Client: The target is DNA topoisomerase (ATP-hydrolyzing) from an unclassified Leucobacter: MASRHRDRQQRIQAELDAALAELQNHPYNRTEIVAAREIIDGLEGEDAKTINDELTAQNLPDLVEVGRVTARYLMSFARLHRRRVKLENRLRRMQAKE

The starting nanobody is: QVQLVESGGGLVQAGASLRLSCAASGSTFTSNSLYMGWYRQAPGKQRELVAAITPVLGIANYADSVKGRFTISRDRAKNMVYLQMNSLKPEDTAVYYCNFIYRRNGVEKDSWGQGTQVTVSS

Folding the sequences together gives this model.
Amino acid sequence: MASRHRDRQQRIQAELDAALAELQNHPYNRTEIVAAREIIDGLEGEDAKTINDELTAQNLPDLVEVGRVTARYLMSFARLHRRRVKLENRLRRMQAKE
Amino acid sequence: QVQLVESGGGLVQAGASLRLSCAASGSTFTSNSLYMGWYRQAPGKQRELVAAITPVLGIANYADSVKGRFTISRDRAKNMVYLQMNSLKPEDTAVYYCNFIYRRNGVEKDSWGQGTQVTVSS
Repeated sequence: MASRHRDRQQRIQAELDAALAELQNHPYNRTEIVAAREIIDGLEGEDAKTINDELTAQNLPDLVEVGRVTARYLMSFARLHRRRVKLENRLRRMQAKE
Repeated sequence: QVQLVESGGGLVQAGASLRLSCAASGSTFTSNSLYMGWYRQAPGKQRELVAAITPVLGIANYADSVKGRFTISRDRAKNMVYLQMNSLKPEDTAVYYCNFIYRRNGVEKDSWGQGTQVTVSS
């Protein structure tokens, strides 16, 4: 019983580790995309030229490229994030049974 | 901690429209928000992502099954997210959940509402 419970936990942990790695490497989570989003958010209310000038000054993707990555990848990122949360909750419940 | 409350569900005939609302409280549409979205769960099915929108740029994406019929929007001043649902079909019948994904202390977190029922009769 306890040994098989630990084996199942190890398998779910491996799935979680894979999901975390996939999130880390996801295009919506790339360092330059995250940095660009932080600048865009911090310049809320400014016009596009002002925002793009700052992004270019920091050698980051501009609004068009951030928009393209977002439009292409946001849904897959959201689904992957939900999968990660589900796996974490499953592990938490399995550990509580110990 | 962001708390979410959905409203606007109901029973409608096929072809009708509904507008769902999601009120956020606590933390809101800040630089820490990654996206906001609507999921739905039909009886006997897994919860599925319907639409997502980014807080500042307002870039929206949709599941193929709702493209052209549903529109996600947000009102940052009122901390609201909306889902306008037009040309409703019986297969749109589900509990609809609002969802925010945000970053806190370097960690990605999410919040969910309790859901609002949408029922579309033929």

Consultant: All structures and binding effects here are model predictions, so experiments might show something different.

Client: True or false: E108→H in the binder's CDR3, numbering sequentially along each chain, is predicted to favor binding.

Consultant: False; predicted binding is about the same, so the starting design remains the incumbent. E108 lies against the target's H81 and forms a salt bridge with its R84. Histidine instead rests on target F77 and hydrogen-bonds to R84 through its own backbone, which may offset the lost charge pair.

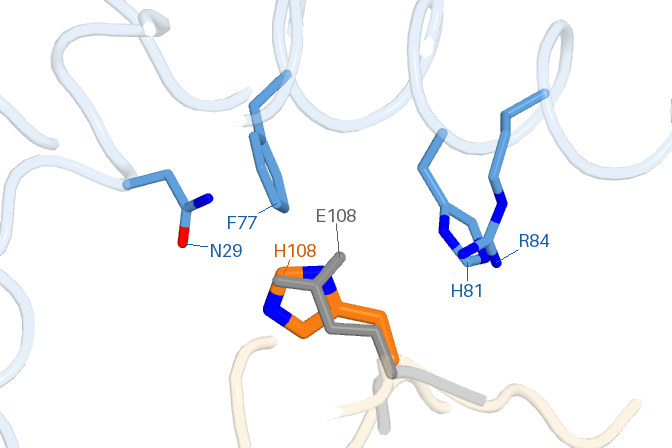
E108→H beside target N29, F77, H81 and R84, with the old side chain gray, the new one orange and target residues blue. These views use one predicted model apiece and draw its polar contacts as dashes; the text goes by what most predictions agree on, which may be fewer bonds.

Client: In your opinion, does N61→F in CDR2 push predicted affinity up or down?

Consultant: Neither direction, it seems. N61 touches target A71 and M75 and hydrogen-bonds to the A71 backbone. Phenylalanine gives up that bond but adds target L74, while several contacts shift elsewhere. Extra nonpolar contact plausibly balances the polar loss, and N61 stays.

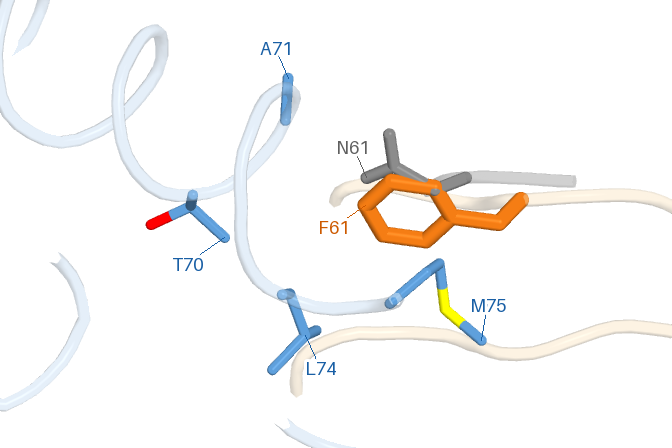
N61→F with target T70, A71, L74 and M75.

Client: Predict the direction in which I53→L in CDR2 shifts affinity.

Consultant: Neither; affinity is likely unchanged, and I53 stays. Both isomers only graze target L74. Elsewhere, binder S31 and R76 gain contacts with acidic target residues while binder Y35 and Q46 lose contacts, with no evident net benefit.

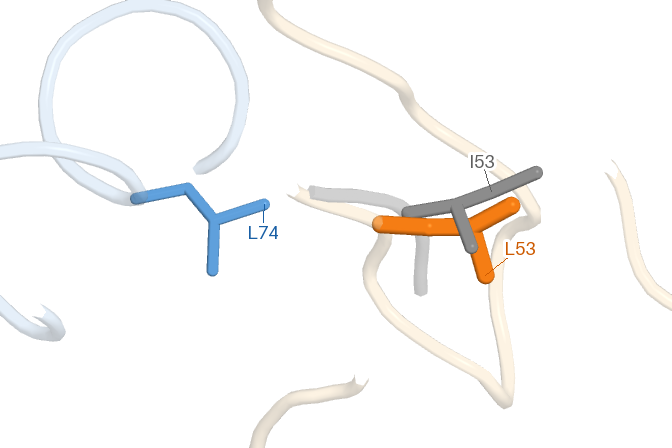
I53→L next to target L74.

Client: Is E108→R tolerated without loss of predicted affinity?

Consultant: No, the predicted loss is large. Glutamate touches target H81 and pairs with R84, whereas the arginine variant has no reliable placement on the target. Repulsion from R84 is a reasonable inference, though there are no trustworthy new contacts to confirm it.

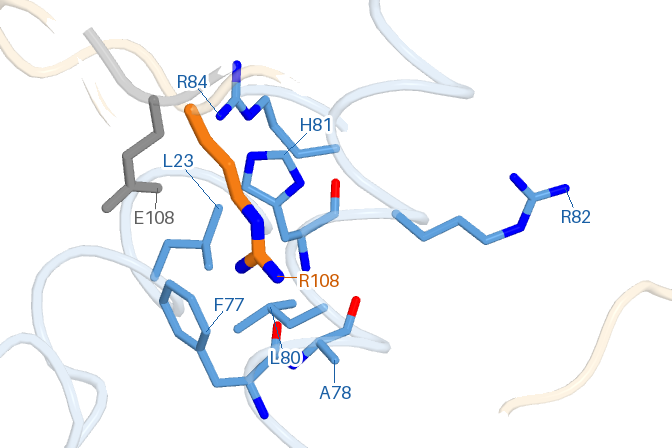
E108→R laid onto the earlier design's pose, near target F77, H81, R82 and R84.

Client: Does N32→Q in CDR1 enhance modelled binding?

Consultant: Yes, it enhances modelled binding and gives a new incumbent. N32 has no stable partner, while the longer glutamine just reaches target E38. Binder S31 gains contact with E38 and a backbone hydrogen bond to target D41, and binder T54 meets target Y28, although binder Y35 and Q46 lose contacts. The benefit may come from the loop settling differently, since glutamine's own contact is so light.

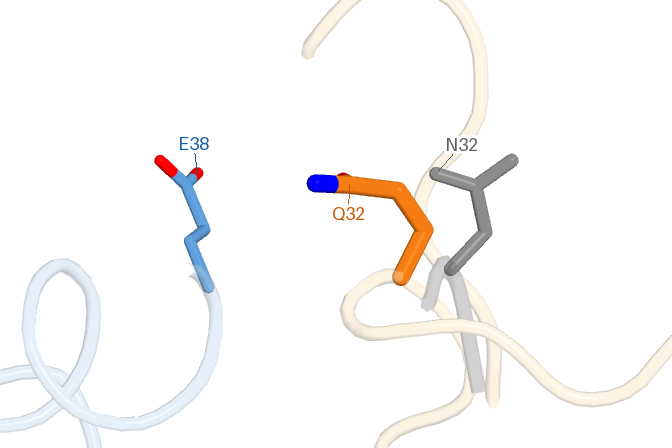
N32→Q beside target E38.

Client: Any predicted binding benefit from I53→M?

Consultant: None. It's a predicted liability against the incumbent, which now carries Q32. Methionine only brushes target L74, as isoleucine does, so the contacts don't explain the loss.

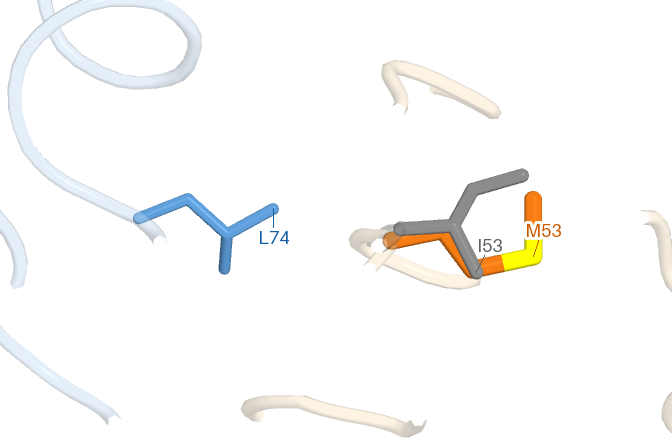
I53→M next to target L74.

Client: True or false: relative to the incumbent, Y35→F in CDR1 is expected to favor binding.

Consultant: True; predicted binding improves, and F35 is carried forward with Q32. Either ring sits against target L74 and A78, and binder D110 now gains a hydrogen bond to target H81. The replacement removes only a hydroxyl, which this nonpolar patch probably accommodates poorly.

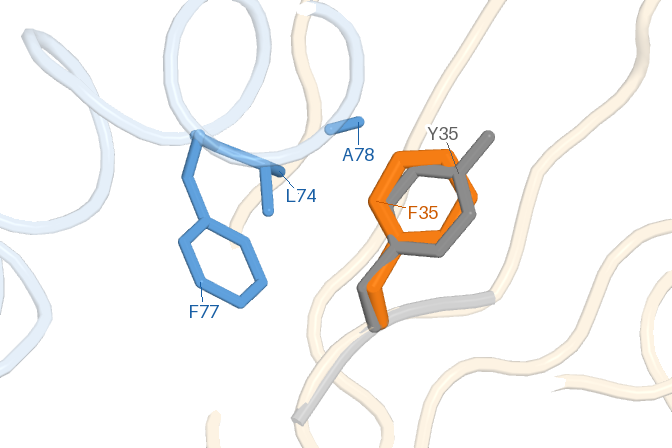
Y35→F with target L74, F77 and A78.

Client: What's your view on whether L34→Y in CDR1 pushes computed affinity up or down?

Consultant: Down, by a large computed margin. L34 touches target F77, and its backbone hydrogen-bonds to target Y28. Tyrosine keeps both and also leans on Y28. Despite some gains elsewhere, binder S31 and R76 lose polar links to target D41, and binder L57 leaves target T70. The bulky ring may nudge the binder out of position.

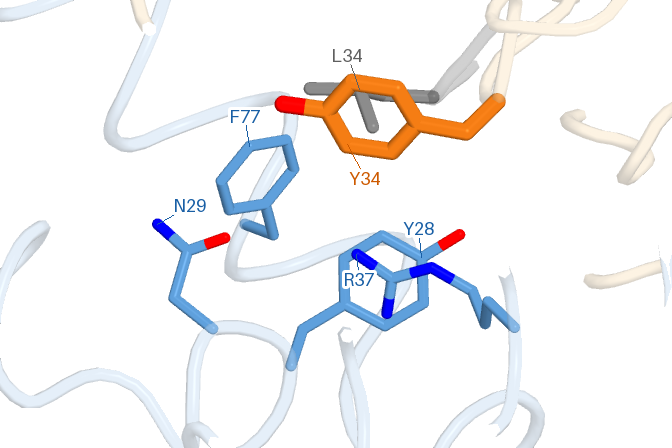
L34→Y among target Y28, N29, R37 and F77.

Client: Predict which way E108→L shifts affinity.

Consultant: Downward; affinity likely drops. In this incumbent, E108 rests on target F77 and its backbone hydrogen-bonds to target R84. Leucine keeps only the F77 contact, suggesting that a purely nonpolar side chain is a poor match for this partly polar site.

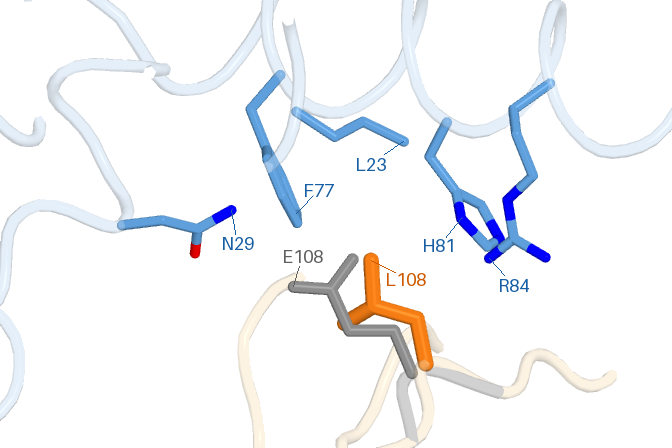
E108→L with target L23, N29, F77, H81 and R84.

Client: Is Q32→K tolerated without loss of modelled affinity?

Consultant: Yes, with modelled affinity essentially unchanged. Lysine turns a glancing contact with target E38 into a salt bridge. The cost of taking water away from the charges may cancel their attraction, and Q32 stays.

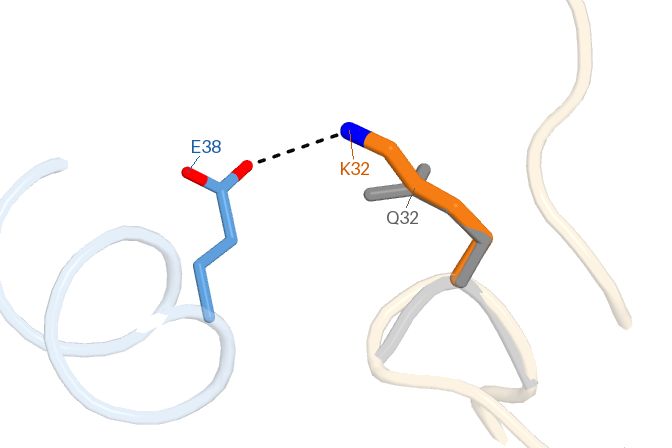
Q32→K beside target E38.

Client: Does the E108→T variant enhance predicted binding?

Consultant: No, predicted binding is about the same, so E108 stays. Threonine exchanges the contacts with target F77 and R84 for one with H81. Since histidine is also tolerated and leucine is not, polarity may matter more here than negative charge, provided the side chain isn't long and positive like arginine.

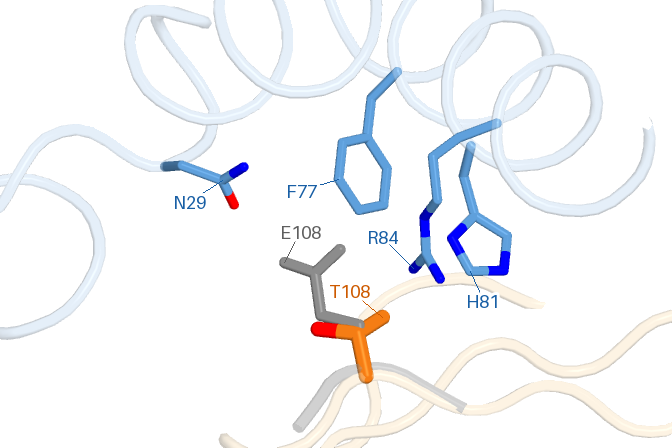
E108→T with target N29, F77, H81 and R84.

Client: Any computed binding benefit from L34→F?

Consultant: None. It's a severe computed liability. Like tyrosine, phenylalanine keeps leucine's contacts and adds packing against target Y28. Binder L57 again leaves target T70, and binder R103 loses its hydrogen bond to target N29. Both rings fare badly, which points to aromatic bulk rather than the hydroxyl.

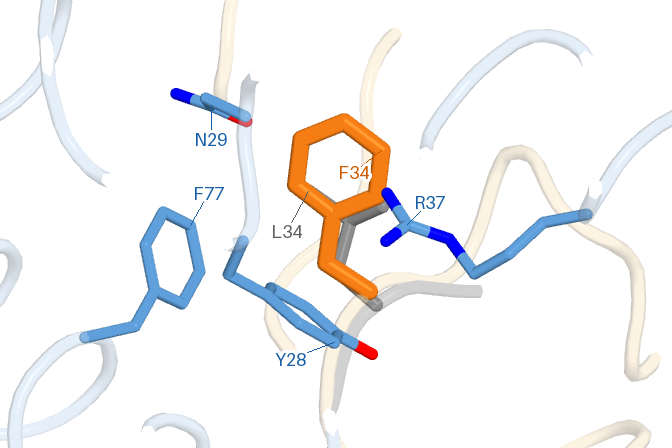
L34→F among target Y28, N29, R37 and F77.

Client: True or false: S31→T in CDR1 is predicted to favor binding over the incumbent.

Consultant: False; it is predicted to disfavor binding. Serine nestles against target E38 and D41, with its backbone hydrogen-bonded to D41. Threonine holds no lasting contact, and binder L57 loses target T70 while binder V56 gains target I40. The added methyl may not fit this close approach.

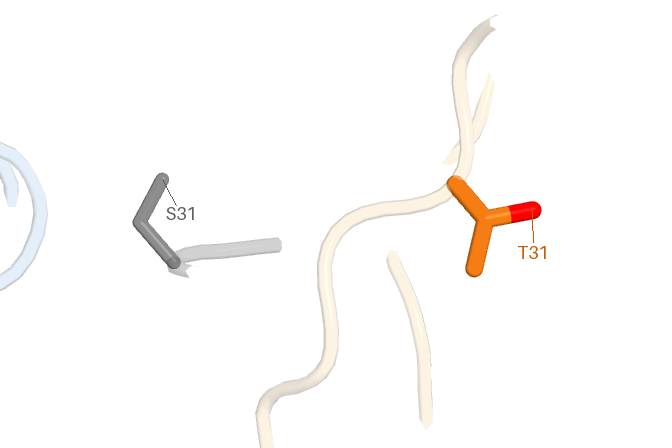
S31→T with the old binder laid onto the new pose and no target residue near enough to draw.

Client: Would you expect I101→T in CDR3 to push affinity up or down?

Consultant: Up, in the predictions, so T101 joins Q32 and F35 in the incumbent. Isoleucine presses against target F77, A78 and H81, whereas threonine only skims H81 and R82. Binder Q32 gains hydrogen bonds to the target's R37 and V34 backbone, binder L34 settles against target Y28, and binder S31 loses its contacts. The smaller, more polar side chain may let the binder seat differently, with the benefit arising in CDR1.

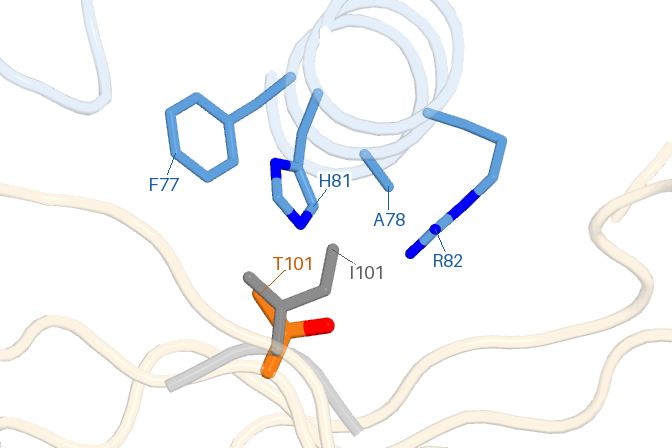
I101→T with target F77, A78, H81 and R82.

Client: Predict how K109→R in CDR3 shifts affinity.

Consultant: In neither direction; affinity is likely unchanged, and K109 stays. Both side chains are positive and scarcely reach target H81, so this step alters little at the interface.

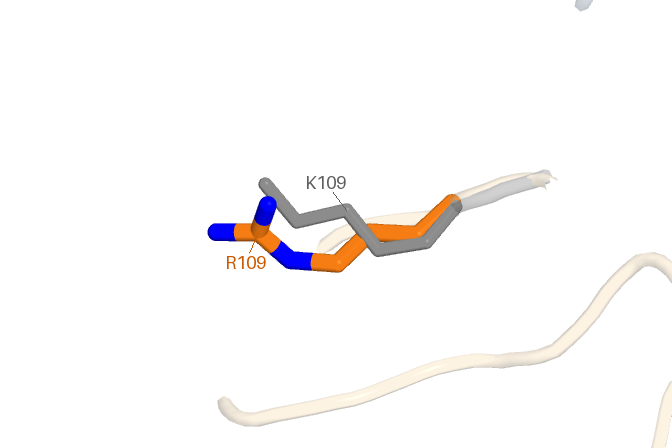
K109→R, with no target residue close enough to be drawn.

Client: Is I59→V in CDR2 tolerated without loss of expected affinity?

Consultant: Yes, expected affinity holds level, and the incumbent stands. Isoleucine covers target G67, T70 and A71, and the shorter valine lets go of G67. Binder Q32 gains a hydrogen bond to target E38 and binder L57 reaches target V66, which may compensate.

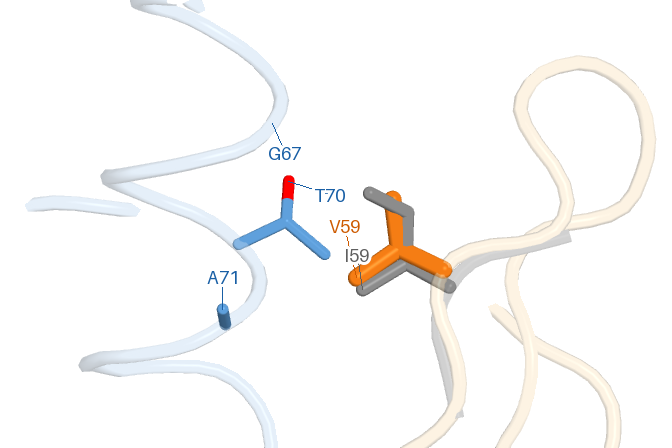
I59→V against target G67, T70 and A71.

Client: Does L57→W in CDR2 enhance modelled binding?

Consultant: No, it reduces modelled binding. Leucine touches target I40, and tryptophan extends to L63, V66 and G67 as well. However, binder Q32 loses its hydrogen bonds to target V34 and R37, and binder L34 loses its packing against target Y28. The large ring seems to win local contact at CDR1's expense.

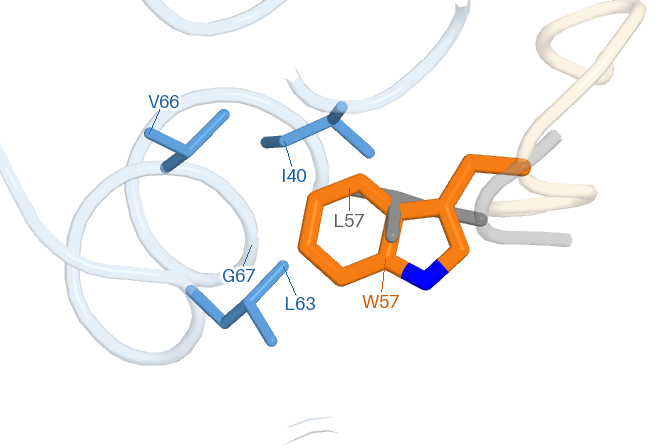
L57→W with target I40, L63, V66 and G67.

Client: Which design comes out best overall?

Consultant: The one carrying N32→Q, Y35→F and I101→T, which is predicted to bind far better than the start and has a confidently modelled interface: QVQLVESGGGLVQAGASLRLSCAASGSTFTSQSLFMGWYRQAPGKQRELVAAITPVLGIANYADSVKGRFTISRDRAKNMVYLQMNSLKPEDTAVYYCNFTYRRNGVEKDSWGQGTQVTVSS

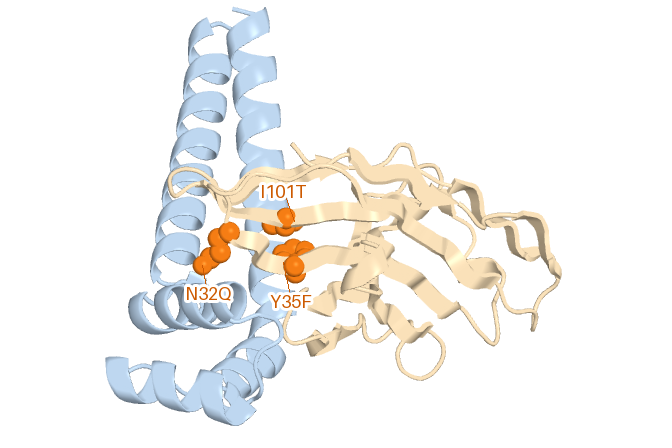
The whole final complex, with the target pale blue, the binder pale orange and side chains that differ from the start as orange spheres.

Client: What does this target want from a binder?

Consultant: The predictions favor nonpolar side chains on the target's helical patch of L74, M75, F77 and A78, supplied by binder L34, F35, L49 and A52. Position 35 prefers phenylalanine to tyrosine, while 34 strongly prefers leucine to either ring. In CDR2, L57 meets target I40, and either isoleucine or valine at 59 covers target T70 and A71.

Polar contacts surround that patch. Binder Q32 bonds to target V34 and R37, and binder E108 to target N29 and R84, though histidine and threonine are tolerated at 108 in earlier incumbents. Position 101 does better with threonine than isoleucine. Binder R76 and D110 form salt bridges with target E44 and R82 respectively, but no step tests their importance.

The predictions argue against aromatic rings at binder position 34, tryptophan at 57, arginine or leucine at 108, methionine at 53 and threonine at 31. They favor side chains that let the whole interface fit together, even when a larger one would touch more of the target locally.